Student: The target is a response regulator from Achromobacter, possibly a single domain of it.

Target sequence: MTDQPLTQCKPTAVLVVEDDETARWLIAELLDQAGYLVSQAGNADEALRCLRDHADIRAIITDIEMPGTMNGFEMALQVKAERPHLVFMITSGRRCHGAHQLPIGMVFGLKPWAPDDMLAILGSLLLGSPAQS

Starting nanobody: QVQLVESGGGLVQAGGSLRLSCAASGIVSSIYFMGWYRQAPGKERELVAGILIATGRTYYADSVKGRFTISRDNAKNTVYLQMNSLKPEDTAVYYCAAVTSSDLSFKYWGQGTQVTVSS

Computed backbone of the complex, before any changes:
């Protein structure tokens, strides 16, 4: 048996949670072109199901406002408590809600945002939270 | 700012074809995505087809795959929607939309062009 068989060629898995189909597709295409393995969800319930089905997800980009019983921030806090190595970018159209009080590996990204800014923020989050192997 | 002008709508019999055009003006160098939405009476707008301006990567709704083709002419800042094998359920106002690289969640809209498919 070997200690560490895996190479670093495995793409980092990211989940995009966004109710607007166009925005969701655009973000997913941006991440795919950057070399990430991308999953998509349209609401918190779908996102939680996806996380149960895909233990290798390392990062979540979610809109703070989502339809359903749980907003993106509440979902992120719940999931982060259960899986401390996950990193989160929580996007919002208004100022951050206590950003200085967020757990390590979780940030607010204020809209509007450019593709390069999203990639830079995600990269910084992943560097600050070592990947699960 | 981006302004969008659609053209090419009209009345056509089922099985026929139409080609829509959408010309963009204003600050067009920032356009990241252009696409077509449609809205039938009493329904929400739905994304039909789209294209990433820089790469040419395309999106199609399942209901139009194989029948509609989106293409671009970047020199004219124009996208086209070729609609073949039209069905009465394709009847709608078709709107051009654009997304700039400054905010992927904000859409600029055209005024719309009516497409009517008679059986």
């Amino acid at each position: 048996m070997t200690d560490q068989p895996l190479t670093q060629c495995k793409p980092t898995a990211v989940l995009v949670v966004e109710d607007d189909e166009t925005a969701r597709w655009l973000i997913a295409e941006l991440l795919d072109q950057a070399g990430y393995l991308v999953s998509q969800a349209g609401n918190a319930d779908e996102a939680l199901r996806c996380l149960r089905d895909h233990a290798d997800i390392r990062a979540i980009i979610t809109d703070i406002e989502m339809p359903g019983t749980m907003n993106g921030f509440e979902m992120a806090l719940q999931v982060k408590a259960e899986r401390p190595h996950l990193v989160f970018m929580i996007t919002s159209g208004r100022r951050c809600h206590g950003a200085h009080q967020l757990p390590i590996g979780m940030v607010f990204g204020l809209k509007p945002w450019a593709p390069d800014d999203m990639l830079a923020i995600l990269g910084s989050l992943l560097l600050g939270s070592p990947a699960q192997s | 700012q981006v302004q969008l002008v659609e053209s090419g709508g009209g009345l056509v019999q089922a099985g026929g074809s139409l080609r829509l055009s959408c010309a963009a003006s204003g600050i067009v160098s920032s356009i990241y995505f252009m696409g077509w939405y449609r809205q039938a009476p009493g329904k929400e707008r739905e994304l039909v087809a789209g294209i990433l301006i820089a790469t040419g990567r395309t999106y199609y709704a399942d209901s139009v795959k194989g029948r509609f083709t989106i293409s671009r002419d970047n020199a004219k800042n124009t996208v086209y929607l070729q609609m073949n094998s039209l069905k009465p359920e394709d009847t709608a106002v078709y709107y051009c939309a654009a997304v700039t690289s400054s905010d992927l969640s904000f859409k600029y809209w055209g005024q719309g062009t009516q497409v009517t498919v008679s059986s």

How does this design sit on the target?

Tutor: All structures and binding effects here are computed, and none of these binders has been made or tested. Numbering runs sequentially along each chain, with no antibody scheme.

The nanobody covers a helix and a nearby loop. From CDR1, Phe33 lies against target Thr22, Trp25 and Leu26, and Tyr32 against Leu26 and Pro115. From CDR2, Leu52, Arg57 and Tyr59 gather around target Trp25, with Arg57 forming a salt bridge to Glu29. From CDR3, Val99, Asp103 and Leu104 meet target Leu26, Pro112 and Pro115 respectively, while Lys107 pairs with Asp20. Framework Tyr37 and Leu47 both reach target Thr22.

Each candidate is compared with the parent, meaning the best design so far.

Student: What does K107N do?

Tutor: It ranks far worse. The binder's Lys107 pairs with target Asp20 and rests against Thr22, whereas asparagine is shorter and neutral. Losing both charge and reach may be the cause, but the candidate cannot be placed reliably, so its contacts are unknown.

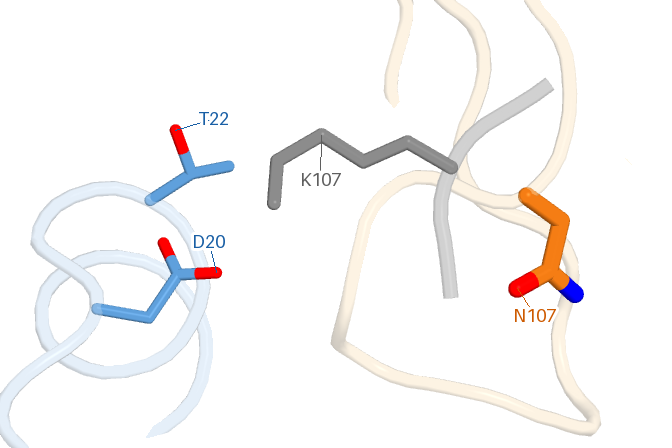
K107N is laid onto the parent's pose, with the old side chain in gray, the new one in orange, and target Asp20 and Thr22 in blue. Here and below, any dashes link polar atoms that lie close in one sampled model; a bond that most other predictions lack is treated as absent in the text.

Student: And Y32T together with T58V?

Tutor: That pair is predicted to bind more weakly. In CDR1, the small threonine keeps no steady contact where tyrosine met target Leu26 and Pro115. Binder position 58 only grazes Trp25 either way, though neighboring Arg57 loses its contact with that ring. Lost packing is a plausible cause, but the two replacements cannot be separated.

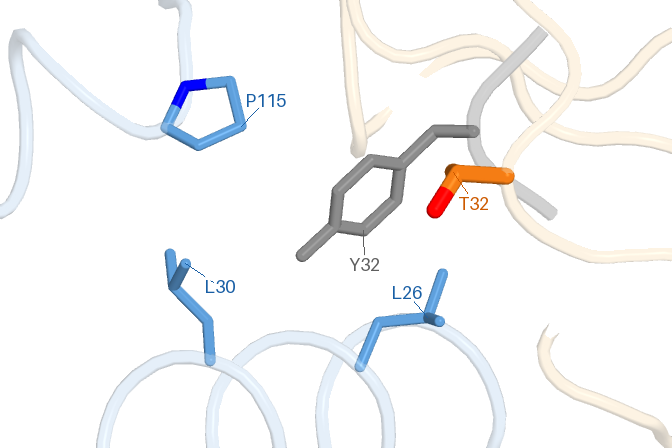
Y32T is shown with target Leu26, Leu30 and Pro115.

Student: How does V99I fare?

Tutor: It ranks about the same, so the parent stays. Both side chains touch target Leu26 from CDR3, and binder Tyr59 gains some packing against Glu21. There seems to be room for the extra carbon, but little reward for it.

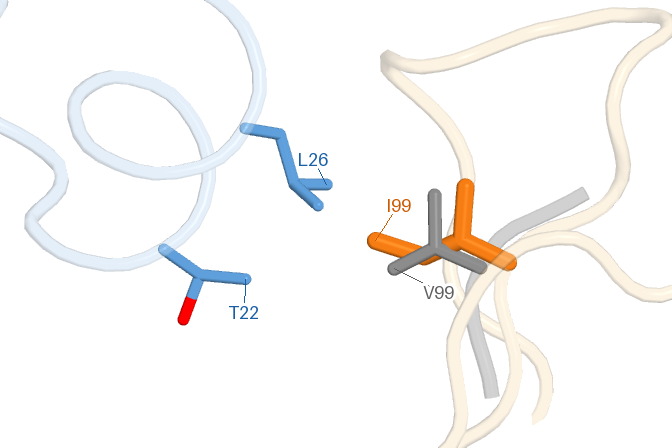
V99I appears beside target Thr22 and Leu26.

Student: What about R57G with S102Y?

Tutor: This candidate ranks worse. Glycine gives up the arginine's salt bridge to target Glu29 and its packing against Trp25 and Glu29. In CDR3, Tyr102 merely brushes the target loop, much as serine did. I suspect the missing arginine, although neither replacement is examined alone.

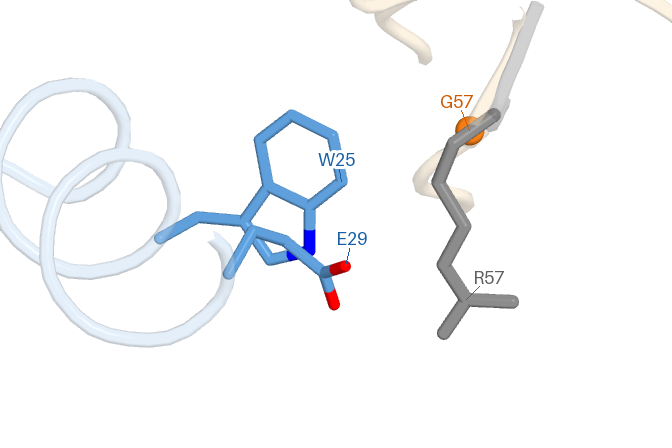
R57G is drawn with target Trp25 and Glu29.

Student: What happens with Y32F?

Tutor: Weaker binding is predicted. Without its hydroxyl, the ring keeps target Leu26 but trades Pro115 for Leu30. Binder Arg57 gains a salt bridge to target Asp32 while losing its packing against Trp25 and Glu29. Even a small change can rearrange another loop's contacts, and here the exchange appears unfavorable.

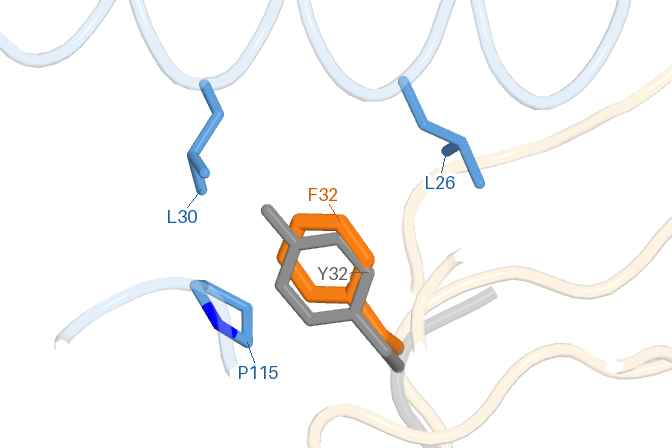
Y32F is shown among target Leu26, Leu30 and Pro115.

Student: And K107Y?

Tutor: It ranks worse than the parent. Tyrosine preserves the contact with target Thr22 but cannot form a salt bridge to Asp20. Together with the asparagine result, this suggests that the positive charge is useful in the starting pose.

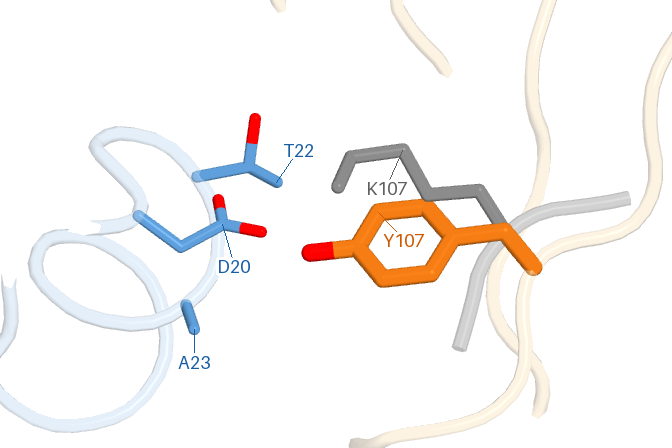
K107Y appears with target Asp20, Thr22 and Ala23.

Student: What comes of Y59I plus S105Y?

Tutor: The pair is predicted to bind more tightly and becomes the parent. In CDR3, Ser105 hardly reached target Lys111. Tyrosine there lies against Glu18, Ala23, Ile27, Lys111 and Trp113, and hydrogen-bonds to Thr91. In CDR2, Ile59 keeps target Trp25 but gives up the hydrogen bond to Glu21, and framework Leu47 leaves Thr22. Filling empty space is an appealing explanation, but the gain belongs to both replacements together.

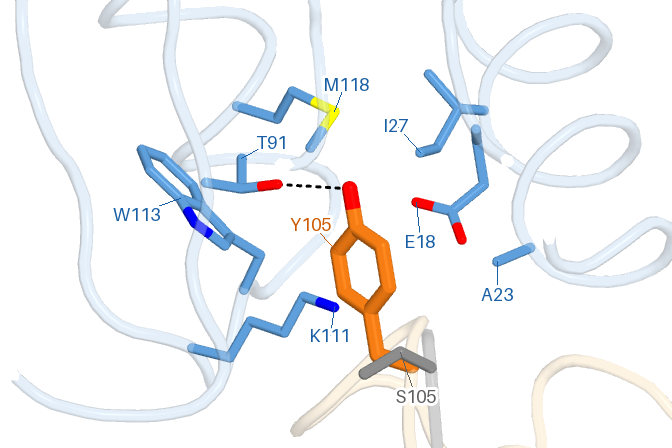
S105Y is shown with target Glu18, Ala23, Ile27, Thr91, Lys111, Trp113 and Met118.

Student: Then how does Y105M compare?

Tutor: It comes out roughly level, and Tyr105 stays. Methionine touches target Thr91 and lacks the ring's other contacts. Those contacts therefore do not explain the ranking well, which cautions against crediting the previous gain to them.

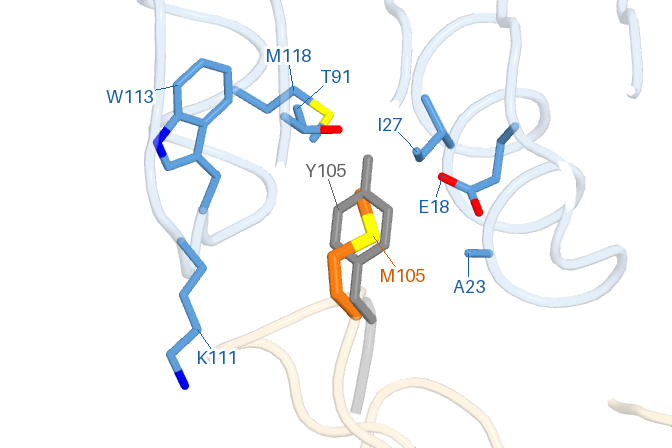
Y105M is drawn amid target residues including Ile27, Thr91, Lys111 and Trp113.

Student: What about L104K?

Tutor: It ranks far worse. The parent's Leu104, in CDR3, sits against target Pro115, and its backbone hydrogen-bonds to that of Trp113. The lysine candidate has no dependable pose. A likely reason is the cost of burying a charge on a nonpolar patch.

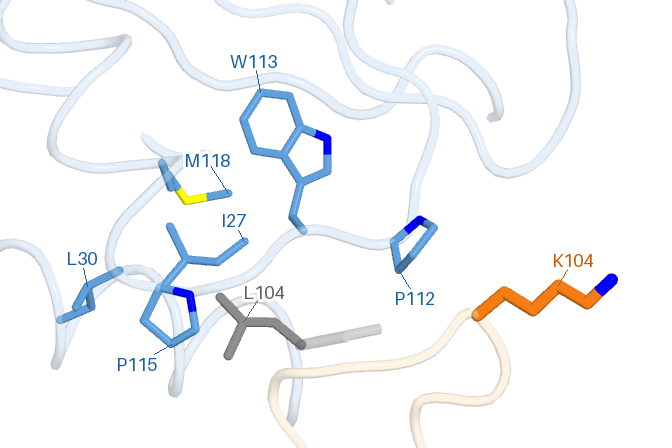
L104K is overlaid on the parent's pose near target Ile27, Leu30, Pro112, Trp113, Pro115 and Met118.

Student: And L52N?

Tutor: This one ranks better and is carried forward. Leucine lay against target Trp25 and Glu29, while asparagine hydrogen-bonds to Glu29 and Gln33, so a small amide seems to suit this polar stretch of helix. The pose also shifts. Binder Tyr32 moves from target Leu26 to Leu30, and Phe33 from Thr22 to Glu29. At target Thr22, framework Leu47 regains contact and Tyr37 loses its hydrogen bond. The benefit may come from the new seating as well as the new bonds.

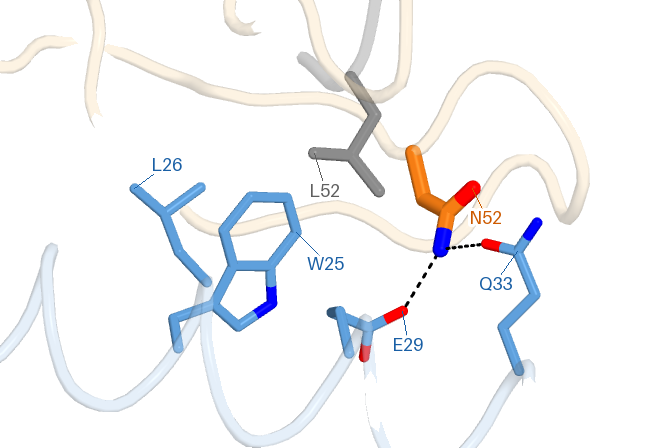
L52N appears with target Trp25, Leu26, Glu29 and Gln33.

Student: What does N52H do to that parent?

Tutor: It is predicted to bind much more weakly. Histidine rests against target Trp25 and Glu29 but makes neither of asparagine's hydrogen bonds. The contacts that binder Tyr32, Phe33 and Leu47 just gained also disappear. Polarity alone is apparently insufficient, perhaps because the ring presents its polar atoms in a different geometry.

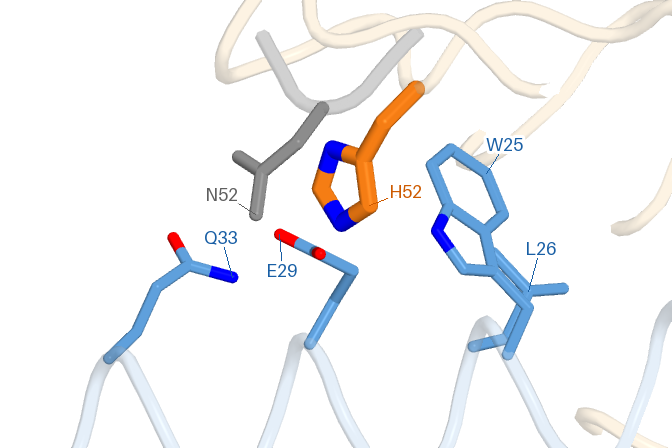
N52H is shown beside target Trp25, Leu26, Glu29 and Gln33.

Student: How about Y32L?

Tutor: Tighter binding is predicted, and Leu32 joins the parent. In the shifted pose, tyrosine touched target Leu30 and Pro115 and hydrogen-bonded to Asp116. Leucine keeps only Pro115, so the contacts do not explain the gain. Threonine and phenylalanine both lost Pro115, which hints that it matters, but those candidates came from an earlier parent.

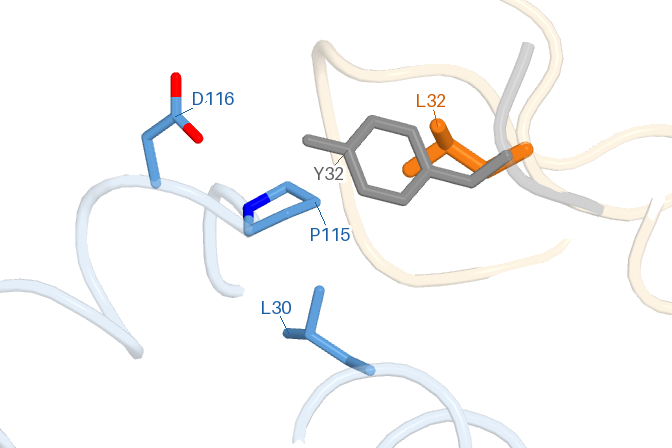
Y32L is drawn with target Leu30, Pro115 and Asp116.

Student: What happens with N52Q and A54L together?

Tutor: They rank far worse. Glutamine keeps the hydrogen bond to target Gln33 but loses the one to Glu29, instead lying along Trp25, Leu26 and Glu29. Binder Leu54 finds no stable contact where alanine skimmed Gln33. Elsewhere, Leu32 loses target Pro115, and Phe33 trades Glu29 for Thr22. The longer amide may disturb the seating, though A54L could share the blame.

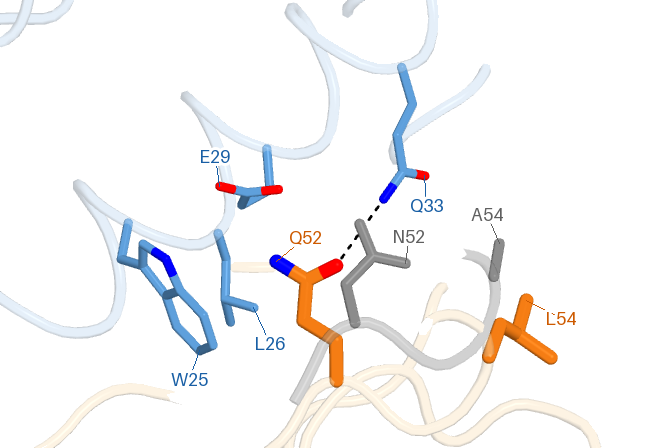
N52Q and A54L appear with target Trp25, Leu26, Glu29 and Gln33.

Student: And F33T?

Tutor: Predicted binding is much weaker. Threonine still reaches target Trp25 and Leu26 from CDR1 but loses Glu29, and binder Asp103 comes away from Pro112. A small branched side chain probably cannot cover the helix as the broad ring does.

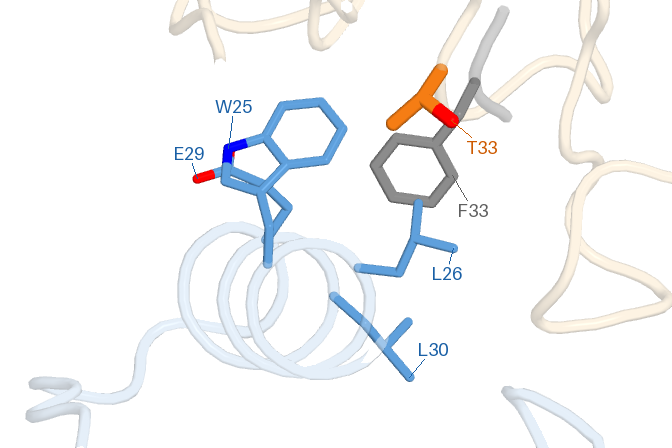
F33T is shown against target Trp25, Leu26, Glu29 and Leu30.

Student: What does N52L give?

Tutor: The reversal ranks far worse. Leucine exchanges the hydrogen bonds to target Glu29 and Gln33 for packing against Trp25 and Glu29, and the pose shifts again. Binder Lys107 recovers its salt bridge to Asp20, and Tyr105 its contacts with Glu18 and Ala23. However, binder Phe33, Leu47 and Ile59 lose target Glu29, Thr22 and Glu21 respectively. Asparagine is thus favored over leucine with either tyrosine or leucine at binder position 32.

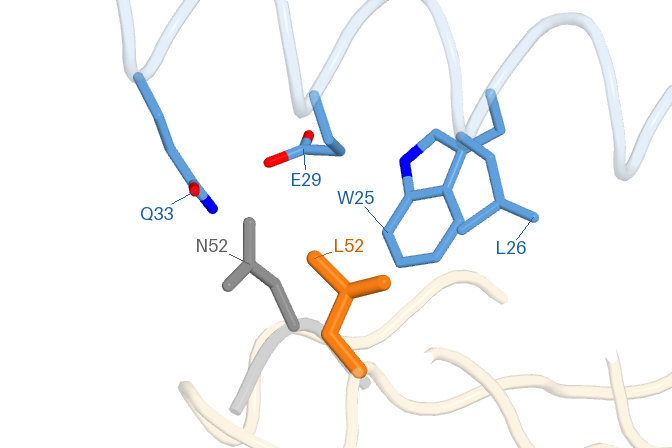
N52L is drawn beside target Trp25, Leu26, Glu29 and Gln33.

Student: How does T58S fare?

Tutor: The ranking is essentially unchanged, and the parent keeps Thr58. Either side chain at this CDR2 position only grazes target Trp25, so removing a methyl group probably alters little at the interface.

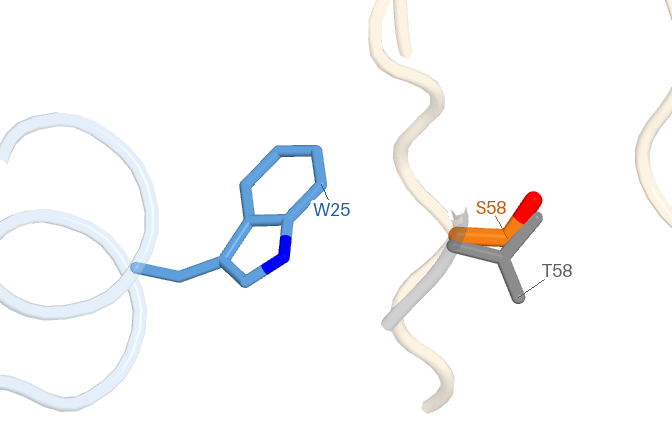
T58S appears with target Trp25.

Student: Which design is best overall?

Tutor: The one carrying Y32L, L52N, Y59I and S105Y. It ranks far better than the start, and its interface is predicted with confidence.

Final sequence: QVQLVESGGGLVQAGGSLRLSCAASGIVSSILFMGWYRQAPGKERELVAGINIATGRTIYADSVKGRFTISRDNAKNTVYLQMNSLKPEDTAVYYCAAVTSSDLYFKYWGQGTQVTVSS

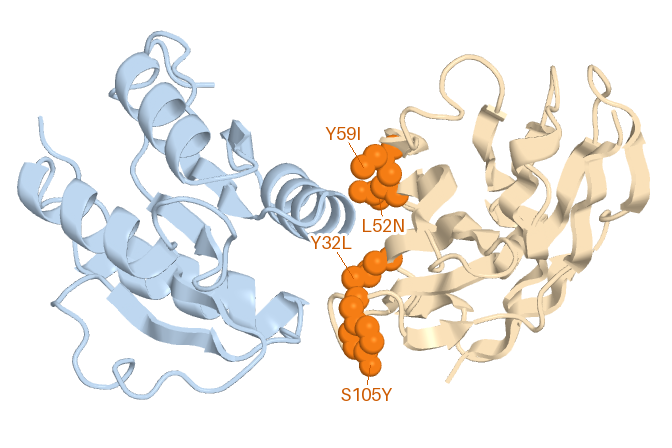
The whole final complex shows the target in pale blue and the binder in pale orange, with side chains that differ from the start as orange spheres.

Student: So what does this target want from a binder?

Tutor: The predictions favor nonpolar cover across the helix and the patch beside it, with well-placed polar groups at the edge. Binder position 33 suits a broad aromatic ring over target Trp25, Leu26 and Glu29. Position 104 suits a hydrophobic residue: the final Leu104 nestles among target Leu26, Ile27, Leu30, Pro115 and Met118, with its backbone bonded to Trp113. At the edge, binder Asn52 hydrogen-bonds to Glu29 and Gln33, while Arg57 supplies a positive charge for Glu29 and Asp32.

Leucine is favored at binder position 32, against target Pro115. Ile59 and Tyr105 help as a pair, although methionine does about as well at 105, and Tyr105 ends up packing only against target Pro112. Binder Lys107 matters in the starting pose, but its salt bridge is absent from the final one.

The predictions argue against lysine at binder position 104, a small residue like threonine at 33, and leucine or histidine at 52. Glutamine at 52 and glycine at 57 also look risky, though each appears only alongside another replacement. More contacts do not always mean tighter predicted binding, so judge each replacement by how the whole nanobody sits afterward.